# Shaping a helical minibinder against an ArpU family regulator

The surface this binder covers has two parts: the target's N-terminal loop, with its exposed aromatic rings, and a neighboring patch where two helices meet a proline-containing loop. The target is an ArpU family phage packaging/lysis transcriptional regulator from Lentilactobacillus, possibly just one domain of it. The 91-residue binder lays its first helix across both parts.

Target sequence: MYFGRINKDKTIENSRRVLEKYEYMHNIELRELVSLQSPIMSDEPKAQNVNNSSEDKAIRFVQAKSYCSTVRNAIEVIENEVYRIILQDTYLVSNFQGNRSVMDHIASSGNRIEEAQFYRIKNEALICFAEVCPPVYIDNDMQKTFELLAFR

Starting binder: MEEEEELNEKEQRAVRIAVRRLIVHRNANPNPSAEEFIAFLEALVSDDELPDRVAEAIIRSLEGDEALKEFAKAYKKLREVQKKLRKKRKQ

Modelled complex:
């Protein structure tokens, strides 16, 4: 329900849950790309696997690609550059360098925020993310999308 | 006659959320099947209590962008389905 009062604490938690899964899904995306681009193909047998492992691998890749593309595109539509920097540097990297590194990036981009305001602004960015990110499949069974906005 | 509808803050938020989420979905899924596209629209507007004036504001926002006009047409069709469901509830 888009008309309810936003439950900020729950919405922030939901955004974190989706964003924190990005690294896992992105690793699936990268590993499947490398496997598909392998230069050694002469020793691979035709897939006659009863467990359908080749189909499972393709399904996981498509799911991971869609998930990561949705998260990346959601951050890109956020107009506030400081919000984008916080979200990208915190969640879309393979080796998070800490909040000081994020603050340094914000400063070098020509923006200025005070250290005391960092966590408040990060929470604002997480709420903003929840507003632009469409529902995603967060559970492995892919039966129900996960809505990031929570209402009271 | 064209009337300027004044949307309150919650209604403006609903329009903004819906339009931005459609843009994100389209950018992330540039070639959806017709079934995938309809399923996404139904999930996006699953709130069957959405006022007509808010839905019309969403449609106007989508029609203002050439790349999004097909979403506007699809959403209008979904509203027609909602009208049919109201007829079926006559008891």
């Amino acid at each position: 329900m888009y008309f309810g009062r936003i439950n900020k604490d729950k919405t922030i938690e939901n955004s974190r849950r989706v964003l924190e899964k990005y690294e896992y899904m992105h690793n699936i995306e990268l590993r499947e790309l490398v496997s598909l681009q392998s230069p050694i193909m002469s020793d691979e047998p035709k897939a006659q696997n009863v467990n359908n492992s080749s189909e499972d691998k393709a399904i996981r890749f498509v799911q991971a690609k869609s998930y990561c593309s949705t998260v990346r595109n959601a951050i890109e539509v956020i107009e506030n550059e400081v919000y984008r920097i916080i979200l990208q540097d915190t969640y879309l990297v393979s080796n998070f360098q800490g909040n000081r590194s994020v603050m340094d990036h914000i400063a070098s981009s020509g923006n200025r925020i005070e250290e005391a305001q960092f966590y408040r602004i990060k929470n604002e960015a997480l709420i903003c993310f929840a507003e632009v990110c469409p529902p995603v499949y967060i559970d492995n069974d892919m039966q129900k999308t996960f809505e990031l906005l929570a209402f009271r | 006659m064209e009337e300027e509808e004044e949307l309150n803050e919650k209604e403006q938020r609903a329009v903004r959320i819906a339009v931005r989420r459609l843009i994100v979905h389209r950018n992330a899924n540039p070639n959806p099947s017709a079934e995938e596209f309809i399923a996404f629209l139904e999930a996006l507007v699953s709130d069957d209590e959405l006022p007509d004036r808010v839905a019309e504001a969403i449609i106007r926002s989508l029609e203002g962008d050439e790349a999004l006009k097909e979403f506007a047409k699809a959403y209008k069709k979904l509203r027609e389905v909602q009208k049919k469901l109201r007829k079926k509830r006559k008891q």

All structures are computed, and the effect of each sequence change is inferred from those predictions rather than measured. Every swap is made in the binder, and each trial is compared with the parent, meaning the best design up to that point.

## Around the target's Pro134

Trial 1 combines H25Q in helix 1 with S46G in helix 2, replacing two residues that have no consistent contact with the target. Predicted affinity rises, and both swaps are carried forward. Gln25 now rests against the target's Pro134, while binder Phe40 loses its contact there and Gly46 touches nothing. The flexible glutamine may suit this edge, but the two contributions can't be separated.

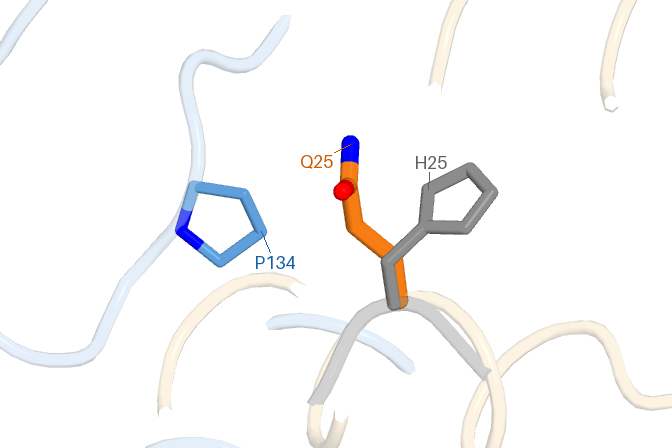
H25Q beside the target's Pro134, with the old side chain gray, the new one orange and target residues blue. Dashes in these pictures mark polar contacts in a single prediction; some don't hold up in repeat predictions, and the text doesn't count them.

Trial 2 is R21H. Binder Arg21 hydrogen-bonds to the target's Tyr2 and the backbone of Ala130, Glu131 and Cys133, forms a salt bridge with Glu147, and lies along Val132 to Pro134. The variant ranks far lower, and the model cannot place it confidently. Histidine probably lacks the reach, charge and multiple hydrogen-bond donors that this network needs.

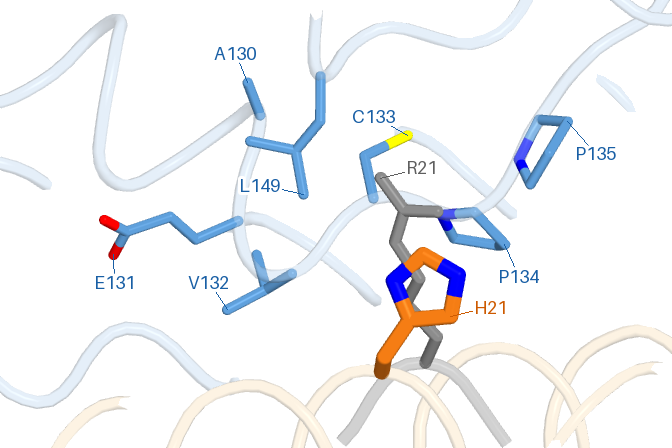
R21H near target residues Ala130 to Pro135 and Leu149.

In trial 3, V24A trims a valine nestled among the target's Asn73, Ala74, Val77 and Pro134. Predicted affinity falls sharply, again with no reliable bound structure. Losing two methyl groups likely leaves this small hollow underfilled.

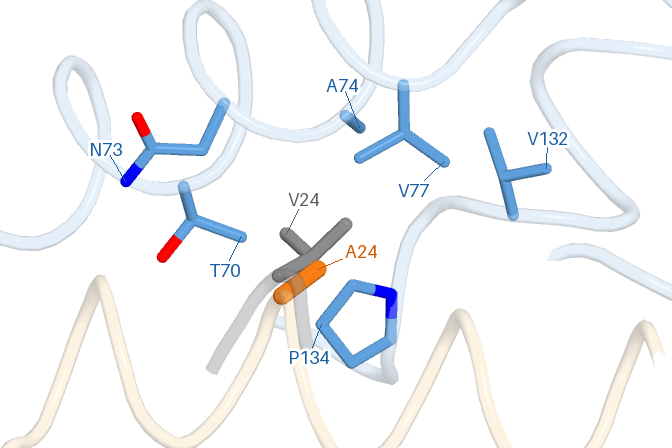
V24A among the target's Asn73, Ala74, Val77 and Pro134.

## Along the binder's first helix

Trial 4 pairs A14I with R20K. Binder Ala14 sits against the target's Tyr2 and Phe3, and Arg20 against Val132. This design ranks lower. Lys20 keeps Val132 and forms a salt bridge with target Glu79, but Ile14 touches only Phe3, and binder Arg13 trades its hydrogen bonds to the N-terminal backbone for a salt bridge with target Glu131. The new charge pairs may not make up for a displaced loop.

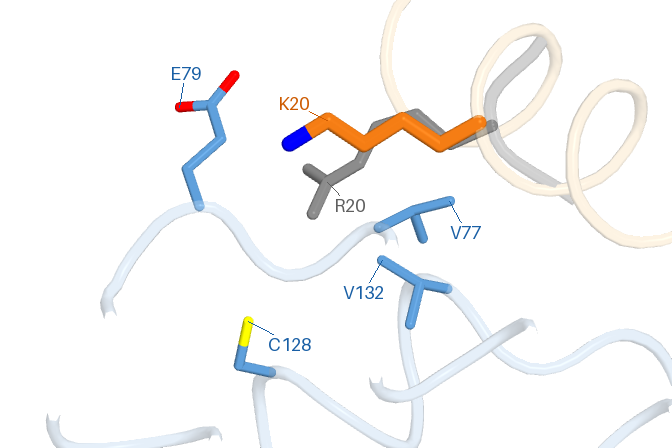
R20K with the target's Val77, Glu79 and Val132.

Trial 5 makes R13E and A14K. Binder Arg13 hydrogen-bonds to the backbone of target Tyr2 and Gly4 and leans on Ile6, while Ala14 meets Tyr2 and Phe3. The pair is predicted to be strongly deleterious. Glu13 loses those bonds and sits near the target's like-charged Glu131, and Lys14 retains only Phe3. Repulsion and crowding could both contribute.

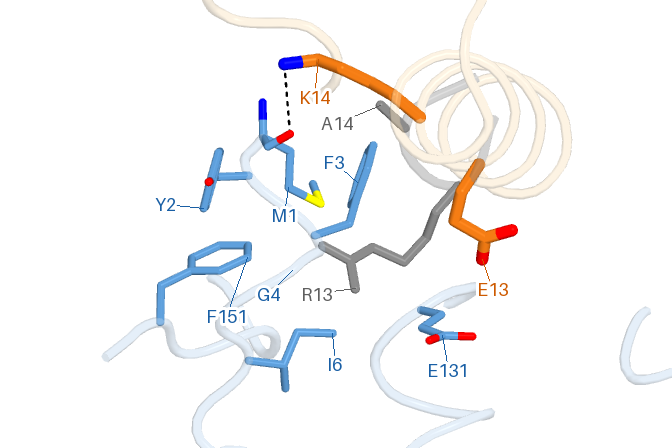
R13E and A14K near the target's Tyr2, Phe3, Gly4, Ile6 and Glu131.

Trial 6 applies R21T and V24Y, changing the arginine bonded to the target's backbone around Glu131 and the valine beside Ala74. By the model, the result is much less likely to bind, and no trustworthy arrangement emerges. Threonine is presumably too short and tyrosine too bulky, though either alone might account for the drop.

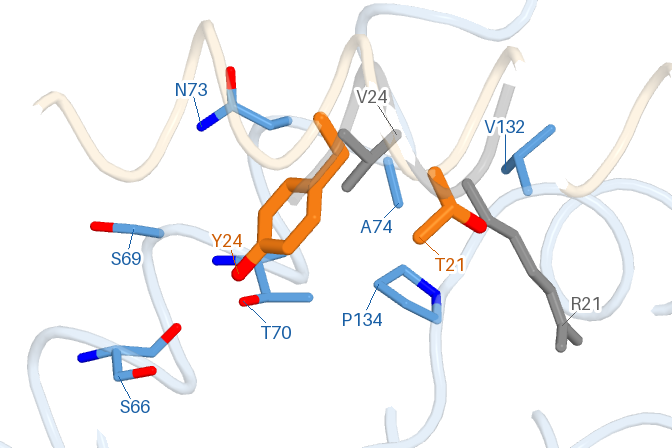
R21T and V24Y, laid onto the parent's pose, near the target's Asn73, Ala74, Val132 and Pro134.

Trial 7 brings A28S and L50M. Binder Ala28 touches the target's Ser69, and Leu50, in a loop, touches Phe3. The design ranks higher and becomes the parent. Both contacts survive, and Ser28 adds a hydrogen bond to target Asn73. Binder Leu44 and Asp47 gain hydrogen bonds to the target's Tyr2 and Met1, respectively, and Leu44 picks up Pro134 as Gln25 lets go. A hydroxyl plausibly suits this polar rim, but Met50 may also help seat the N-terminus.

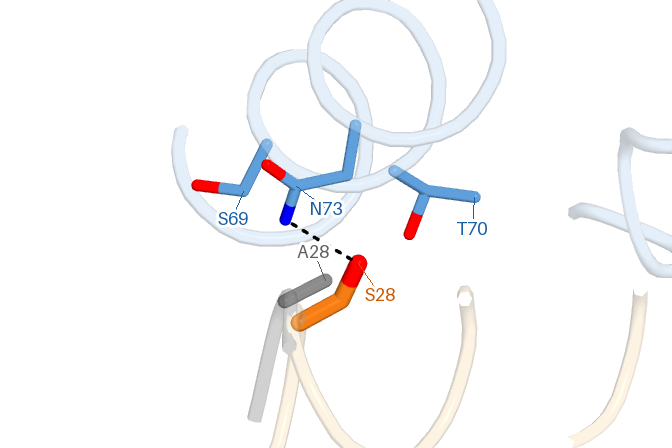
A28S beside the target's Ser69, Thr70 and Asn73.

## The target's N-terminal loop

Trial 8, K10E, reverses the charge of a lysine that only grazes the target's Phe3, Gly4 and Arg5. Predicted affinity goes up, so Glu10 joins the parent. It lies against Phe3 and hydrogen-bonds to the Gly4 backbone, although binder Ala14 loses Tyr2. A carboxylate can accept a bond from a backbone NH, which lysine cannot, and it may also sit more comfortably near Arg5.

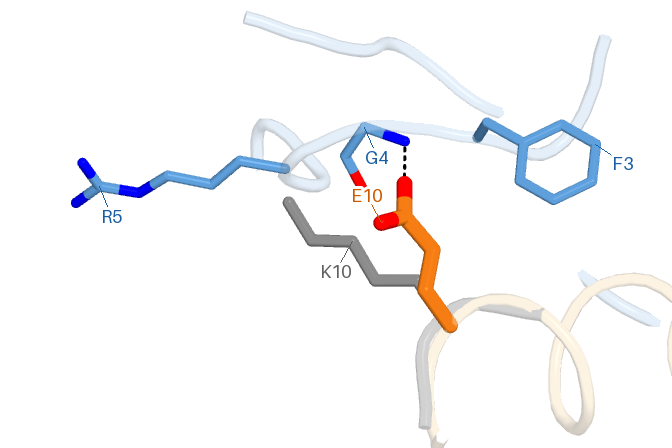
K10E next to the target's Phe3, Gly4 and Arg5.

Trial 9 tests I17A, shortening a side chain that spans the target's Tyr2, Glu131 and Leu149. The swap is predicted to be deleterious. Ala17 still meets the first two but no longer reaches Leu149, so lost hydrophobic packing is a likely cause.

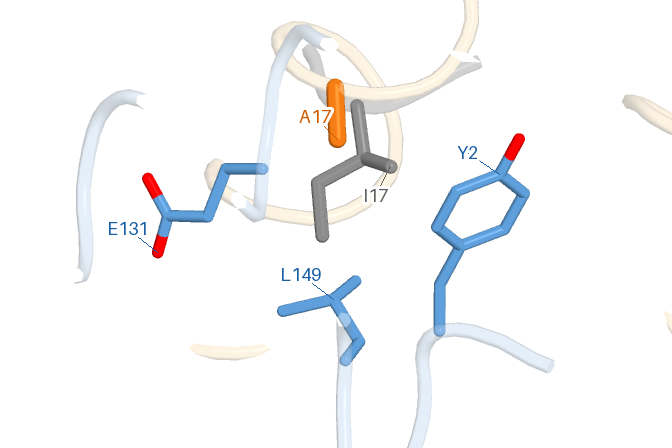
I17A with the target's Tyr2, Glu131 and Leu149.

Trial 10 combines R13L and A14W, replacing the arginine bonded to the target's Tyr2 and Gly4 backbone and the alanine against Phe3. Predicted affinity drops steeply. Trp14 spreads over target Met1, Tyr2, Phe3, Leu149 and Phe151, but Leu13 only brushes Glu131, and binder Ile17, Ala18 and Arg21 all lose packing against Tyr2. The added surface seems to come at the expense of the loop's original fit.

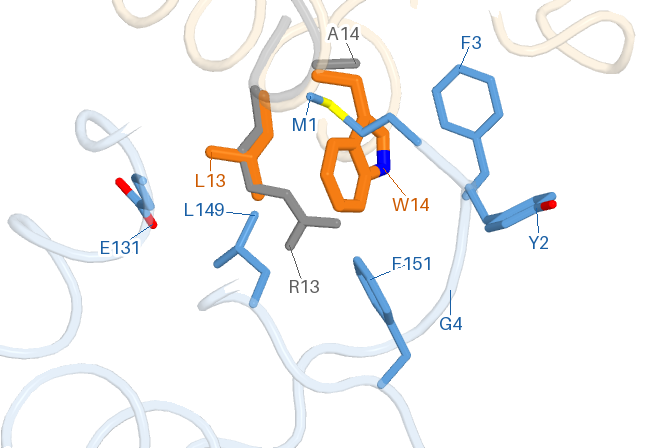
R13L and A14W near the target's Met1 to Gly4, Glu131, Leu149 and Phe151.

Trial 11 tries A14I alone, at the alanine touching target Phe3. It ranks below the parent. Ile14 reaches both Tyr2 and Phe3, yet binder Arg13 loses its bond to Tyr2, Ala18 loses that ring, and Val54 loses Phe3. This suggests that extra bulk pushes the loop away from its other partners.

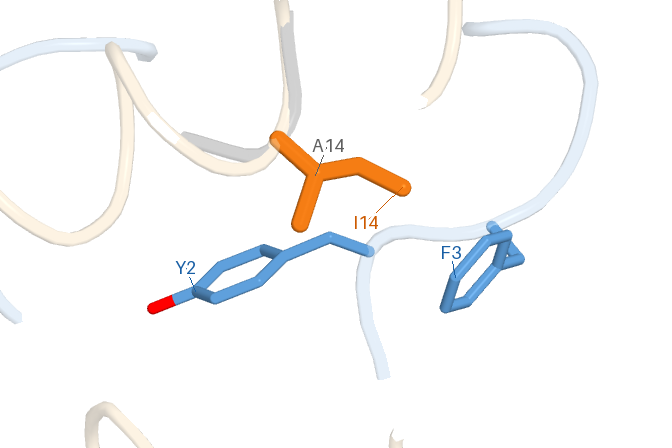
A14I against the target's Tyr2 and Phe3.

In trial 12, E11R replaces a glutamate that scarcely meets target Phe3. The model makes this variant far less likely to bind. Arg11 lies on Phe3, while binder Arg13 and Leu44 both lose their hydrogen bonds to Tyr2. The long cationic side chain may disturb the loop, so even a peripheral position can matter.

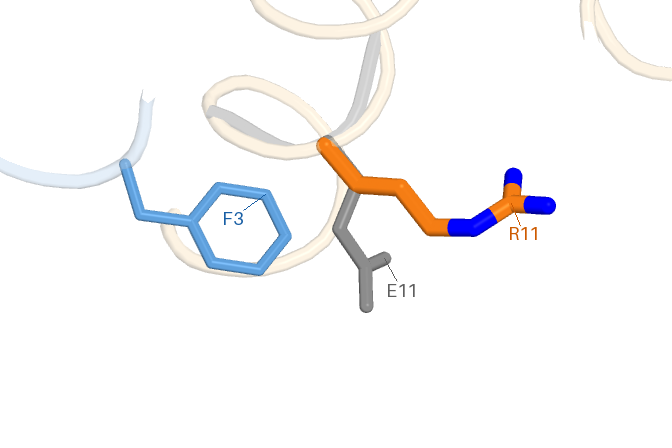
E11R beside the target's Phe3.

Trial 13 makes E10M and L44K. Binder Glu10 contacts the target's Phe3 and Gly4, and Leu44 touches Pro134 and bonds to Tyr2 through its backbone. Together the swaps are predicted to be highly deleterious. Met10 keeps the packing without the Gly4 hydrogen bond, and Lys44 keeps its backbone bond but moves to target Pro135. Binder Asp47 also loses its bond to Met1. The missing carboxylate and a charge in place of leucine are both plausible causes.

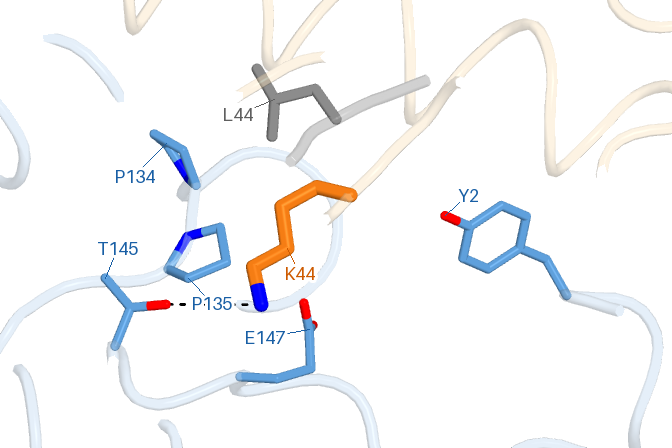
L44K near the target's Tyr2, Pro134, Pro135 and Glu147.

Trial 14 introduces R13W and D47Y, at residues bonded to the target backbone: Arg13 at Tyr2 and Gly4, Asp47 at Met1. The design ranks much lower. Trp13 turns toward target Leu149 and Phe151, Tyr47 finds no lasting partner, and Glu10 loses its bond to Gly4. Aromatic bulk appears to be a poor substitute for these polar links.

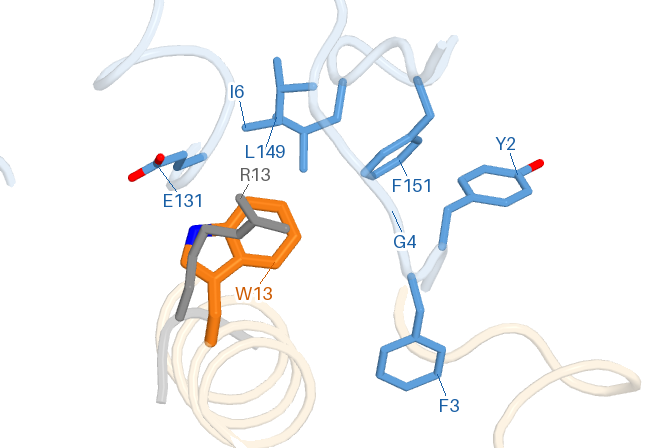
R13W with the target's Tyr2, Gly4, Ile6, Leu149 and Phe151.

## The middle and far end of helix 1

Trial 15 pairs V24Q with S28T. Binder Val24 occupies the hollow by target Ala74 and Val77, and Ser28 touches Ser69 and bonds to Asn73. Predicted affinity falls a long way. Both new residues keep the old contacts, and Gln24 adds a bond to the target's Thr70 backbone, but distant Glu10 and Arg13 each lose a hydrogen bond. Local contacts don't explain the result; perhaps the larger side chains tilt the helix.

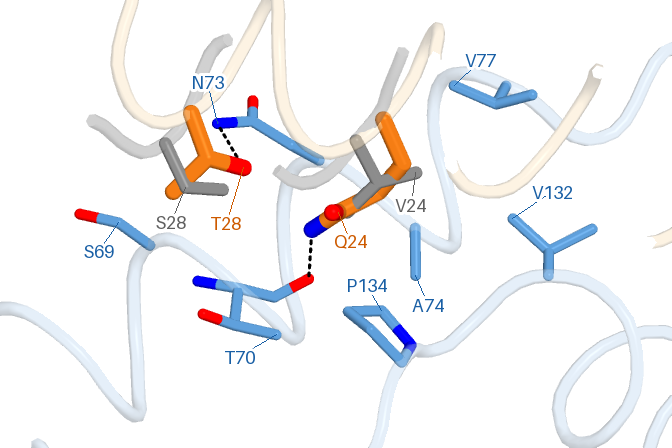
V24Q and S28T near the target's Ser69, Thr70, Asn73, Ala74, Val77 and Pro134.

Trial 16 combines I17V and Q25D. Binder Ile17 contacts the target's Tyr2, Glu131 and Leu149, while Gln25 now just skims Pro134. This variant is much less likely to bind, by the model. Val17 keeps all three partners and Asp25 has none, while Glu10 and Arg13 again lose a bond apiece. The cause is unclear, though both new residues are shorter and less favorable in a helix.

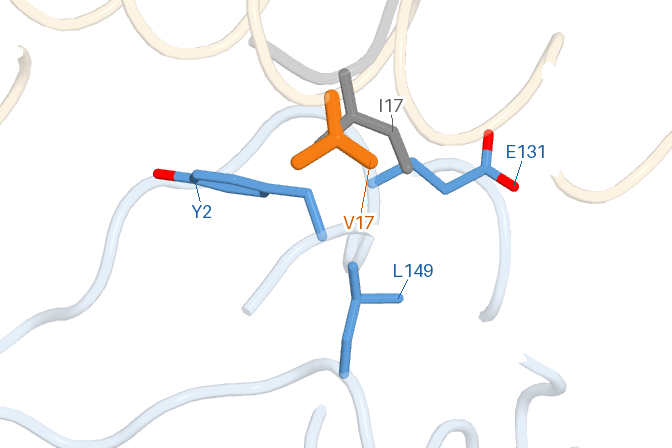
I17V with the target's Tyr2, Glu131 and Leu149.

## The binder's fourth helix and the Phe3 edge

Trial 17, A67K, changes a helix 4 alanine with no stable target contact. It is predicted to be neutral, and the parent is retained. Lys67 makes no contact either, which probably explains the indifference.

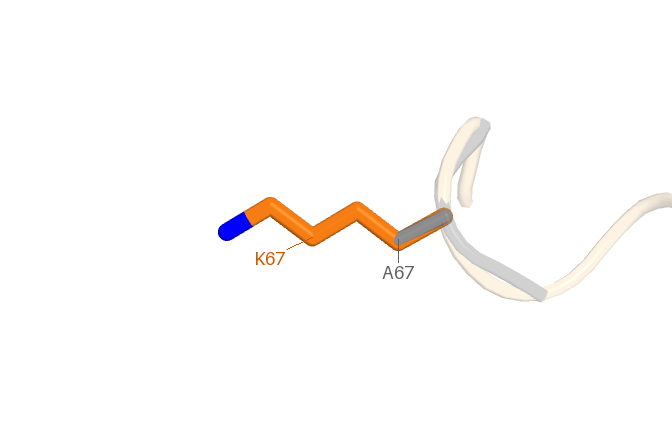
A67K, with no target residue close enough to be drawn.

Trial 18 makes E10I and P51E. Both original residues touch the target's Phe3, and Glu10 also bonds to Gly4. The design ranks lower. The binder shifts on the target, leaving Ile10 faintly touching Tyr2, Glu51 out of contact, and Arg13 without its grip on the loop. Removing two of Phe3's partners likely loosens this end.

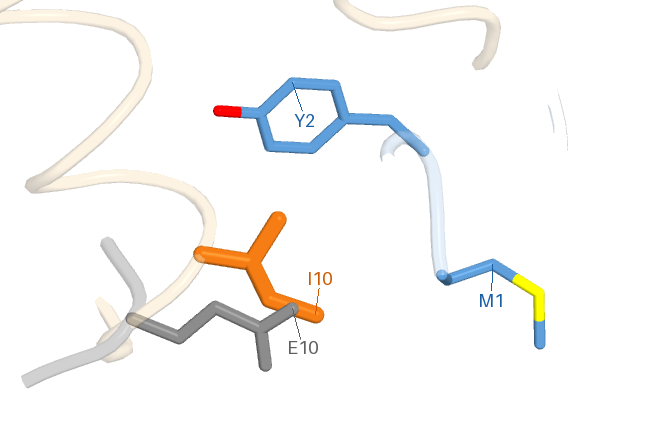
E10I near the target's Met1 and Tyr2, with the old binder laid onto the new pose.

## The whole interface

The best design is the one from trial 8, carrying K10E, H25Q, A28S, S46G and L50M. It ranks far above the start, and its interface is confidently predicted.

Final binder: MEEEEELNEEEQRAVRIAVRRLIVQRNSNPNPSAEEFIAFLEALVGDDEMPDRVAEAIIRSLEGDEALKEFAKAYKKLREVQKKLRKKRKQ

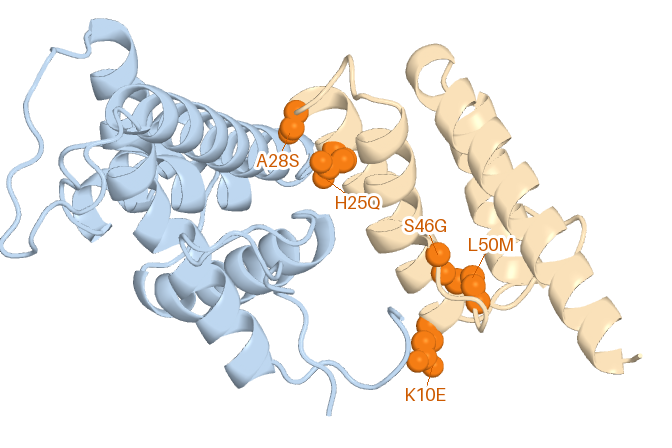
The final complex, with the target pale blue, the binder pale orange and side chains that differ from the start as orange spheres.

At the center, the predictions favor binder Arg21 reaching the target's backbone and Glu147, a compact hydrophobic Val24 filling the hollow by Ala74 and Val77, and Ile17 extending to Leu149. At the polar rim they lean toward Ser28, although it was never tested alone.

Around the target's N-terminal loop, they favor backbone hydrogen bonds from binder Glu10, Arg13 and Asp47, a small Ala14, and nonpolar packing from Leu44, Met50, Pro51 and Val54. The evidence for most of these comes from paired swaps or from contacts alone.

The predictions argue against shrinking binder positions 17, 21 or 24, enlarging 14, putting arginine at 11, or placing an acid at 13 near the target's Glu131. Above all, they disfavor extra contacts that cost the binder its hydrogen bonds to the target's N-terminal loop.